Researcher: The target is a HigA family addiction module antidote protein from an Alphaproteobacteria bacterium: MLKLPIITDGGIPDLHLPPIHPGEILAEEMEYLELSANALAQALGVPPNRITAILNGRRSITADTAIRLAHYFGTTAKFWMNLQSSYDLVIAERDRGEDISKKVKTRVSLLHHPDSSSNEIPLSVVTVSNVFPPELSR

The starting nanobody, numbered sequentially along its chain, is: EVQLVESGGGLVQAGGSLRLFCAASGFTISGRFIAWLRQAPGKRREWVALILASGTTYYADSVKDRFTISRDNAKNTVSLQMNSLKPEDTAIYFCARFLGPIPFLWGQGTQVTVSS

Modeller: Every structure and binding effect here is computed, not measured.

Researcher: The first mutant has G to R at position 31 and R to N at position 32, in the binder's CDR1. What happens?

Modeller: G31 only grazes target E28 and E31, while R32 lies against target Y32 and holds E28 through a salt bridge and a hydrogen bond to its backbone. The mutant is a poorer predicted binder than the start, and has no reliable pose. Losing the charge pairing may be the cost, but the replacements cannot be separated.

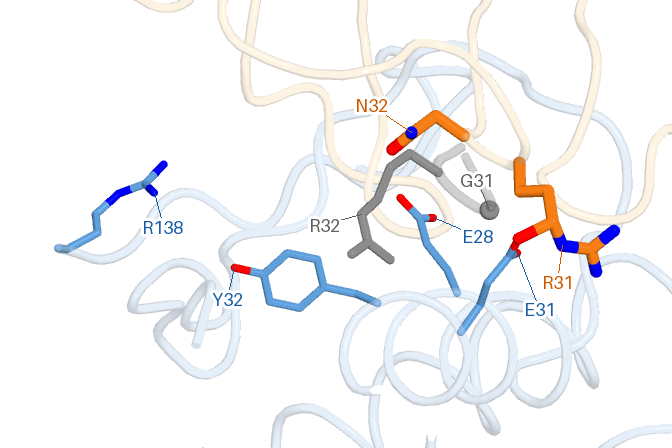
G to R at position 31 and R to N at position 32 near target E28, E31 and Y32, with old side chains gray, new ones orange and target residues blue. Throughout, dashed lines are the polar contacts of just the one model drawn; only those that persist from model to model count as bonds in the text.

Researcher: What about G to S at position 31 with S to R at position 54, in CDR2?

Modeller: G31 offers little contact, and S54 hydrogen bonds to target E24. This mutant is more likely to bind, by the model, and becomes the running best. S31 rests against target E31, while R54 forms a salt bridge with target E24, contacts A27 and hydrogen bonds to the L55 backbone. Together these probably outweigh two losses: R32's hydrogen bond to target E28 and L50's contact with target L17.

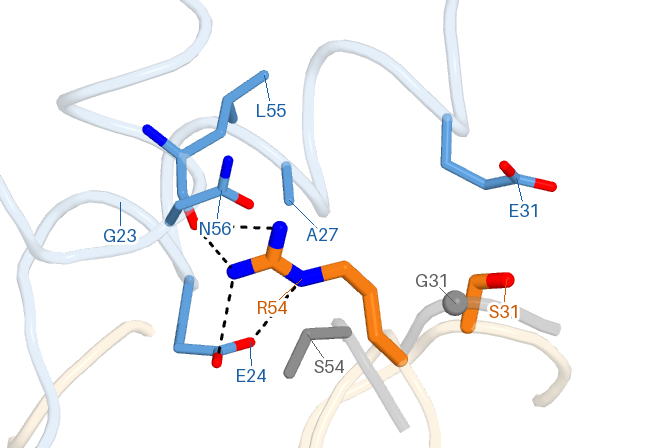
S to R at position 54 and G to S at position 31, with target E24, A27, E31 and L55.

Researcher: On that background, what does L to I at position 99 do?

Modeller: L99, in CDR3, leans on target F79. Predicted binding is about unchanged, and the running best keeps leucine. I99 has no stable partner and S31 leaves target E31, but binder P101 and F104 pick up target L83 and K3, respectively, which may compensate.

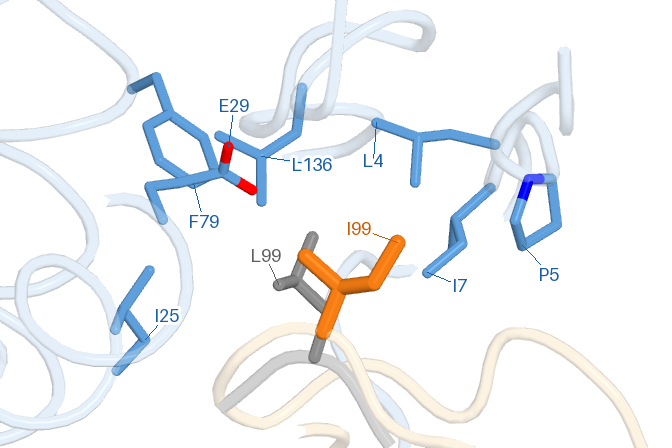
L to I at position 99, with target I25, E29 and F79.

Researcher: And L to Y at position 52?

Modeller: L52, in CDR2, sits against target I20 and E24. Tyrosine makes a poorer predicted binder. It touches the same residues, while binder R97 loses its salt bridge to target E28. The larger ring may fit less comfortably, though the contacts do not settle the cause.

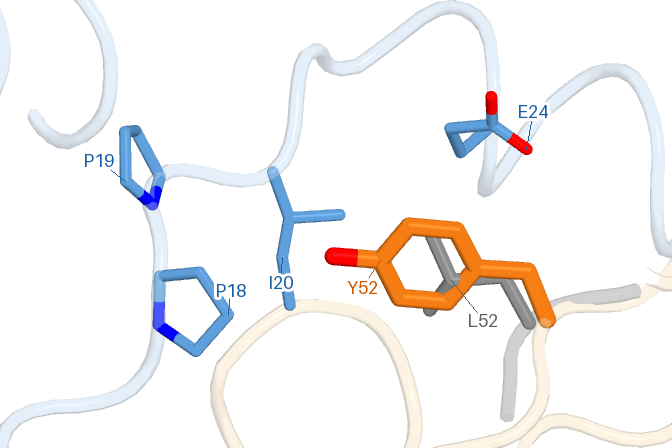
L to Y at position 52, with target P18, I20 and E24.

Researcher: How about Y to F at position 58 with G to P at position 100?

Modeller: Y58, in CDR2, contacts target P18, and G100, in CDR3, skims target L17, I25 and L83. By the model, this pair is less likely to bind. F58 keeps P18 and P100 meets target I25 and F79, but the pose shifts. Among other rearrangements, binder L99 loses F79, and binder F104 takes over target L15 from P103. Proline may constrain a loop that needs glycine's freedom, though the missing hydroxyl at position 58 could also matter.

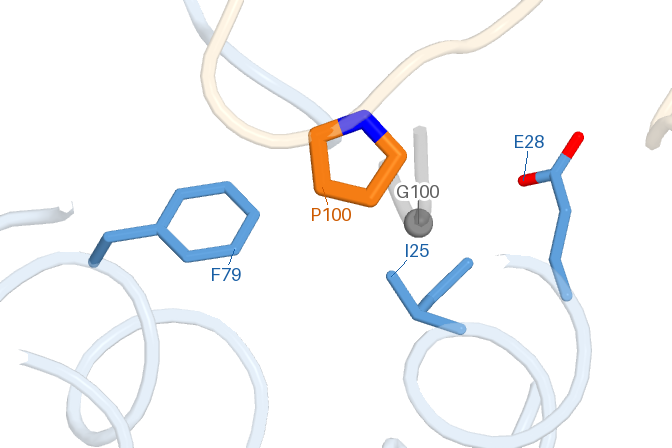
G to P at position 100, with the old binder laid onto the new pose beside target I25, E28 and F79.

Researcher: What comes of R to W at position 32?

Modeller: R32 pairs with the charge of target E28 and lies against target Y32. The mutant is a far poorer predicted binder, with no dependable pose. Tryptophan offers a broad surface but no positive charge, so I infer that this acidic spot favors arginine's charge and flexible reach.

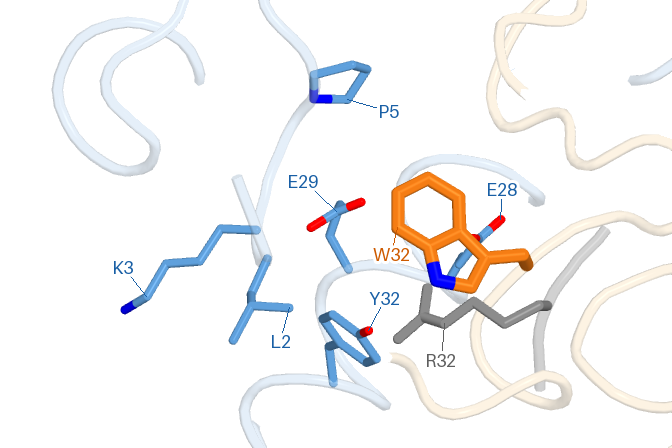
R to W at position 32, laid onto the earlier design's pose near target E28, E29 and Y32.

Researcher: Suppose R to G at position 54 comes with I to G at position 102.

Modeller: R54 engages target E24, A27 and L55, and I102, in CDR3, touches target I12. This mutant is much less likely to bind, by the model. It adopts a different pose, where the G54 backbone hydrogen bonds to target E28 and G102 hardly reaches target G74. Stripping both side chains plausibly removes polar and hydrophobic support at once.

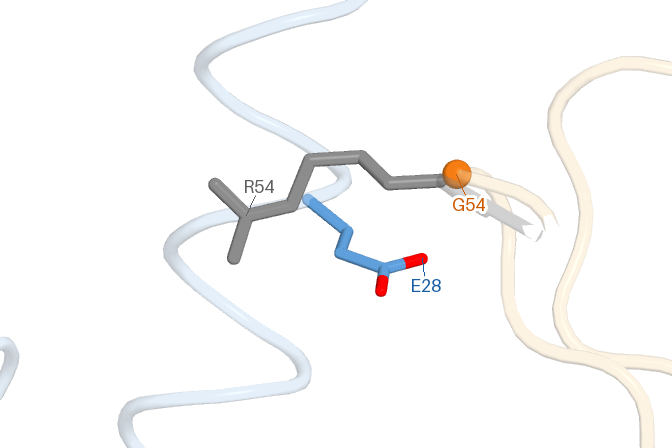
R to G at position 54, with the old binder laid onto the new pose beside target E28.

Researcher: What of R to Y at position 32 with L to F at position 50?

Modeller: R32 holds target E28 and Y32, while L50, in CDR2, rests on target P18. The result is a much poorer predicted binder that cannot be placed with confidence. Another aromatic residue at position 32 again removes the charge, and phenylalanine might add crowding near P18.

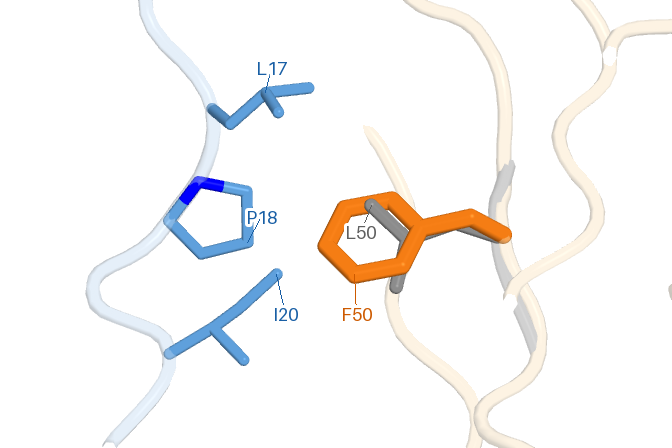
L to F at position 50, laid onto the earlier design's pose near target L17, P18 and I20.

Researcher: And R to G at position 54 alone?

Modeller: That takes away the side chain bridging to target E24 and reaching A27 and the L55 backbone. The model makes this mutant far less likely to bind. G54 has no lasting contact, and binder L52 loses E24 too. A new hydrogen bond from S31 to target E31 and a P101 contact with target L83 do not make up for it. As a single replacement, this points to arginine as an anchor, probably through both length and charge.

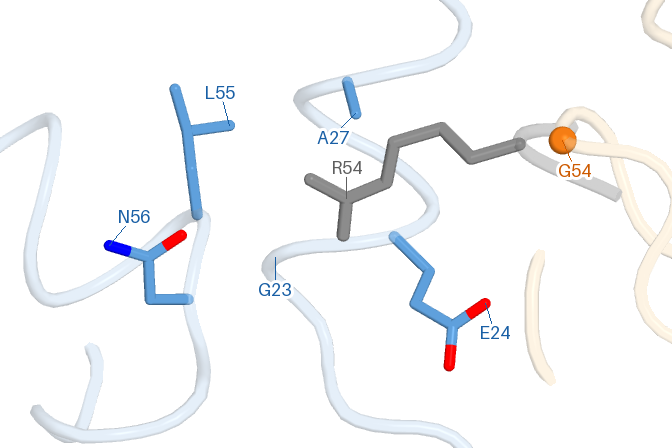
R to G at position 54, with target E24, A27 and L55.

Researcher: What happens with F to W at position 27 plus L to Y at position 52?

Modeller: F27, in CDR1, has no regular target partner, and L52 touches target I20 and E24. This is a poorer predicted binder. W27 stays unengaged and Y52 keeps leucine's partners, but the pose shifts, adding a salt bridge from R32 to target E29 and a P101 contact with target L83. Tyrosine was unfavorable alone, so it may account for this result too.

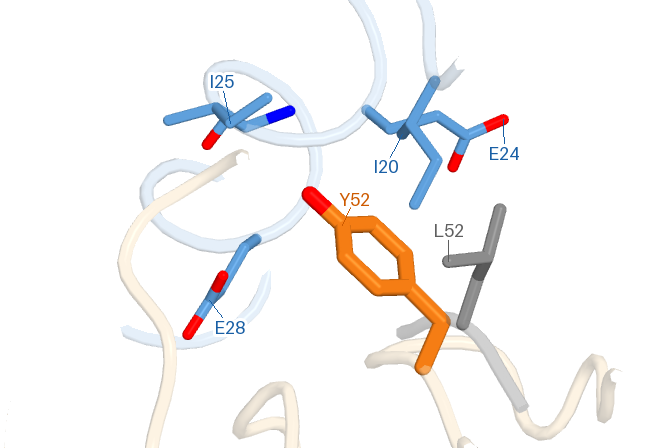
L to Y at position 52, with target I20, E24, I25 and E28.

Researcher: How does F to H at position 33 fare with L to P at position 52?

Modeller: F33, in CDR1, and L52 both cover target I20, with L52 also meeting E24. Binding becomes far less likely, by the model, and no trustworthy pose emerges. Histidine is more polar and proline restricts the backbone, so either could disrupt the hydrophobic cover over I20.

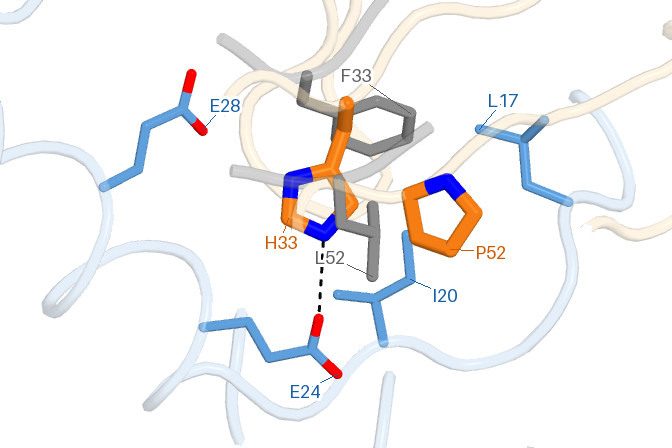
F to H at position 33 and L to P at position 52, with target L17, I20, E24 and E28.

Researcher: And F to Y at position 33 with A to D at position 53?

Modeller: F33 contacts target I20, and A53, in CDR2, sits against target E28. The mutant is a far poorer predicted binder. Its pose is too uncertain to read, but aspartate could repel E28, and tyrosine could push a hydroxyl into a nonpolar contact. Neither effect is isolated.

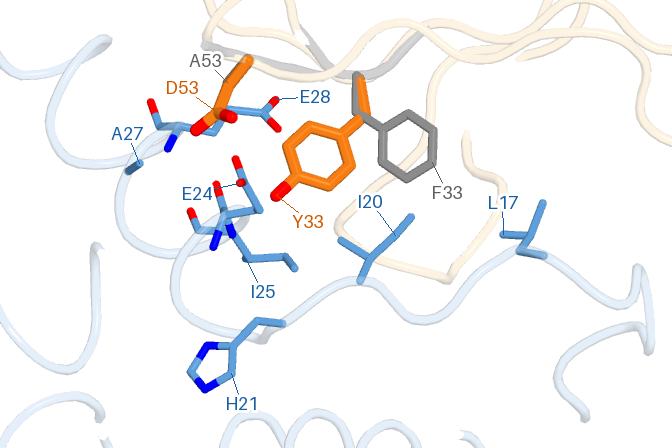
F to Y at position 33 and A to D at position 53, laid onto the earlier design's pose near target I20, E24 and E28.

Researcher: What does G to P at position 100 do by itself?

Modeller: G100 only brushes target L17, I25 and L83. With proline, the design is less likely to bind, by the model. P100 contacts I25 and the binder's F33 backbone gains a hydrogen bond to target E28, yet the pose shifts again. Glycine's value seems to lie in the loop shapes it allows.

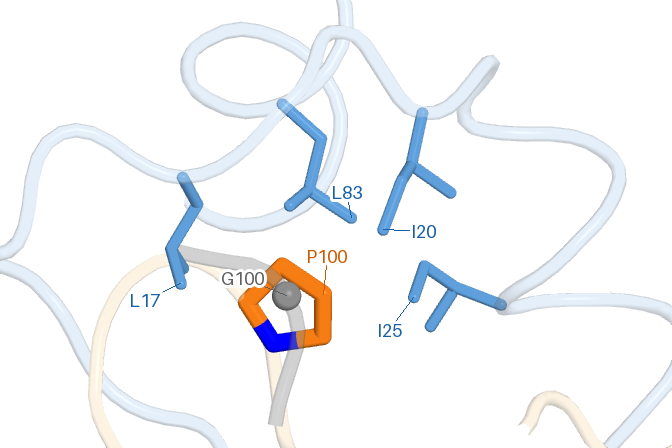
G to P at position 100, with target L17, I20, I25 and L83.

Researcher: What about L to I at position 50?

Modeller: L50 lies against target P18. Isoleucine gives a better predicted binder, which becomes the running best. I50 keeps that contact, while binder R97 loses its salt bridge to target E28, so the contacts do not explain the gain. Branching closer to the backbone may simply fit better. The result also suggests that losing this bridge is not enough to explain the cost of Y52.

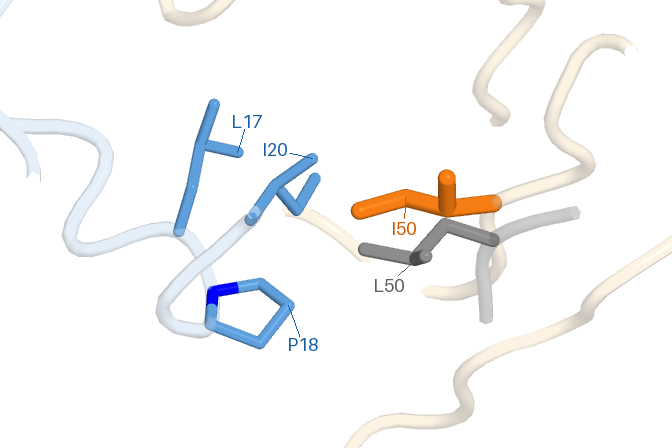
L to I at position 50, with target L17, P18 and I20.

Researcher: From there, how do P to M at position 101 and F to I at position 104 fare?

Modeller: Both are in CDR3, where P101 grazes target I12, L17 and L83, and F104 rests on target L2 and L4. The mutant is more likely to bind, by the model, and is carried forward as the running best. M101 settles against target L17, I20 and L83, while I104 just skims L4. Binder F33 gains target I25, and L99 loses target F79. Flexible methionine plausibly fills a hydrophobic patch that proline hardly reaches, though the credit belongs to the pair.

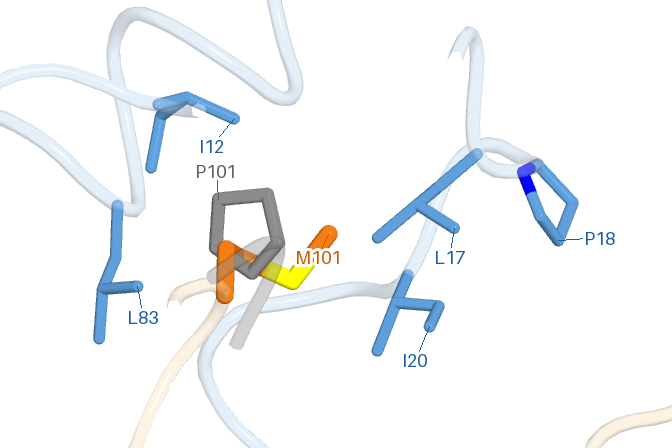
P to M at position 101, with target I12, L17, I20 and L83.

Researcher: And L to F at position 52 with P to I at position 103?

Modeller: L52 meets target I20 and E24, and P103, in CDR3, lies on target P13. This combination is a much poorer predicted binder. F52 keeps the same partners, but I103 leaves P13 and only brushes target P5 and L15, and binder Y58 loses target I20. Another ring at position 52 may crowd its neighbors, and removing proline may loosen CDR3.

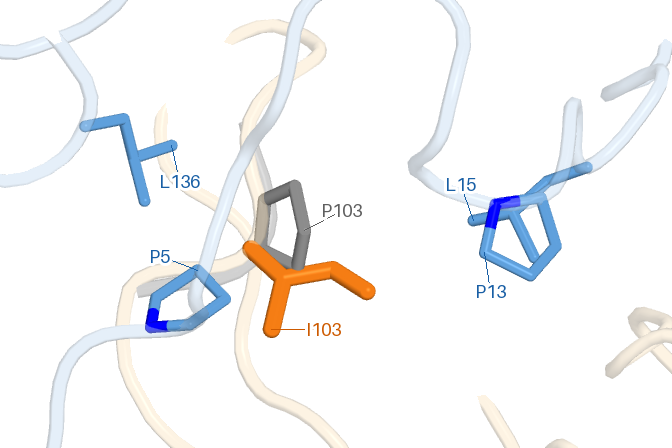
P to I at position 103, with target P5, P13 and L15.

Researcher: Which design is best overall?

Modeller: The one carrying S31, I50, R54, M101 and I104, a far better predicted binder than the start, with a confidently modelled interface: EVQLVESGGGLVQAGGSLRLFCAASGFTISSRFIAWLRQAPGKRREWVAIILARGTTYYADSVKDRFTISRDNAKNTVSLQMNSLKPEDTAIYFCARFLGMIPILWGQGTQVTVSS

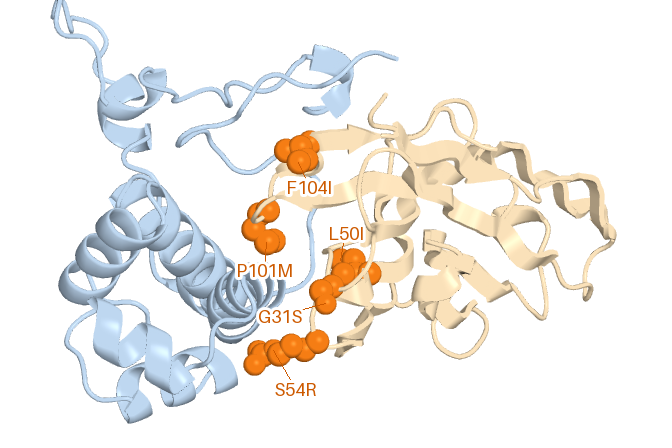
The final complex, with the target pale blue, the binder pale orange and side chains that differ from the start as orange spheres.

Researcher: What does this target want from a binder?

Modeller: The predictions favor long, positive side chains facing its acidic helix: binder R32 at target E28 and binder R54 at target E24. Single replacements support both most clearly.

They also favor hydrophobic cover over the target loop from P13 to I20. Binder F33 and L52 cover I20, I50 and Y58 meet P18, and M101 spans L17, I20 and the helical L83. Binder I102 and P103 rest on P13. Binder L37, W47 and F98 line target L15 through P18, although no mutant tests them.

The predictions argue against aromatic residues at positions 32 and 52, glycine at 54 and proline at 100. With less certainty, since the evidence comes from pairs, they also discourage a more polar ring at 33, an acid at 53, and giving up I102 or P103.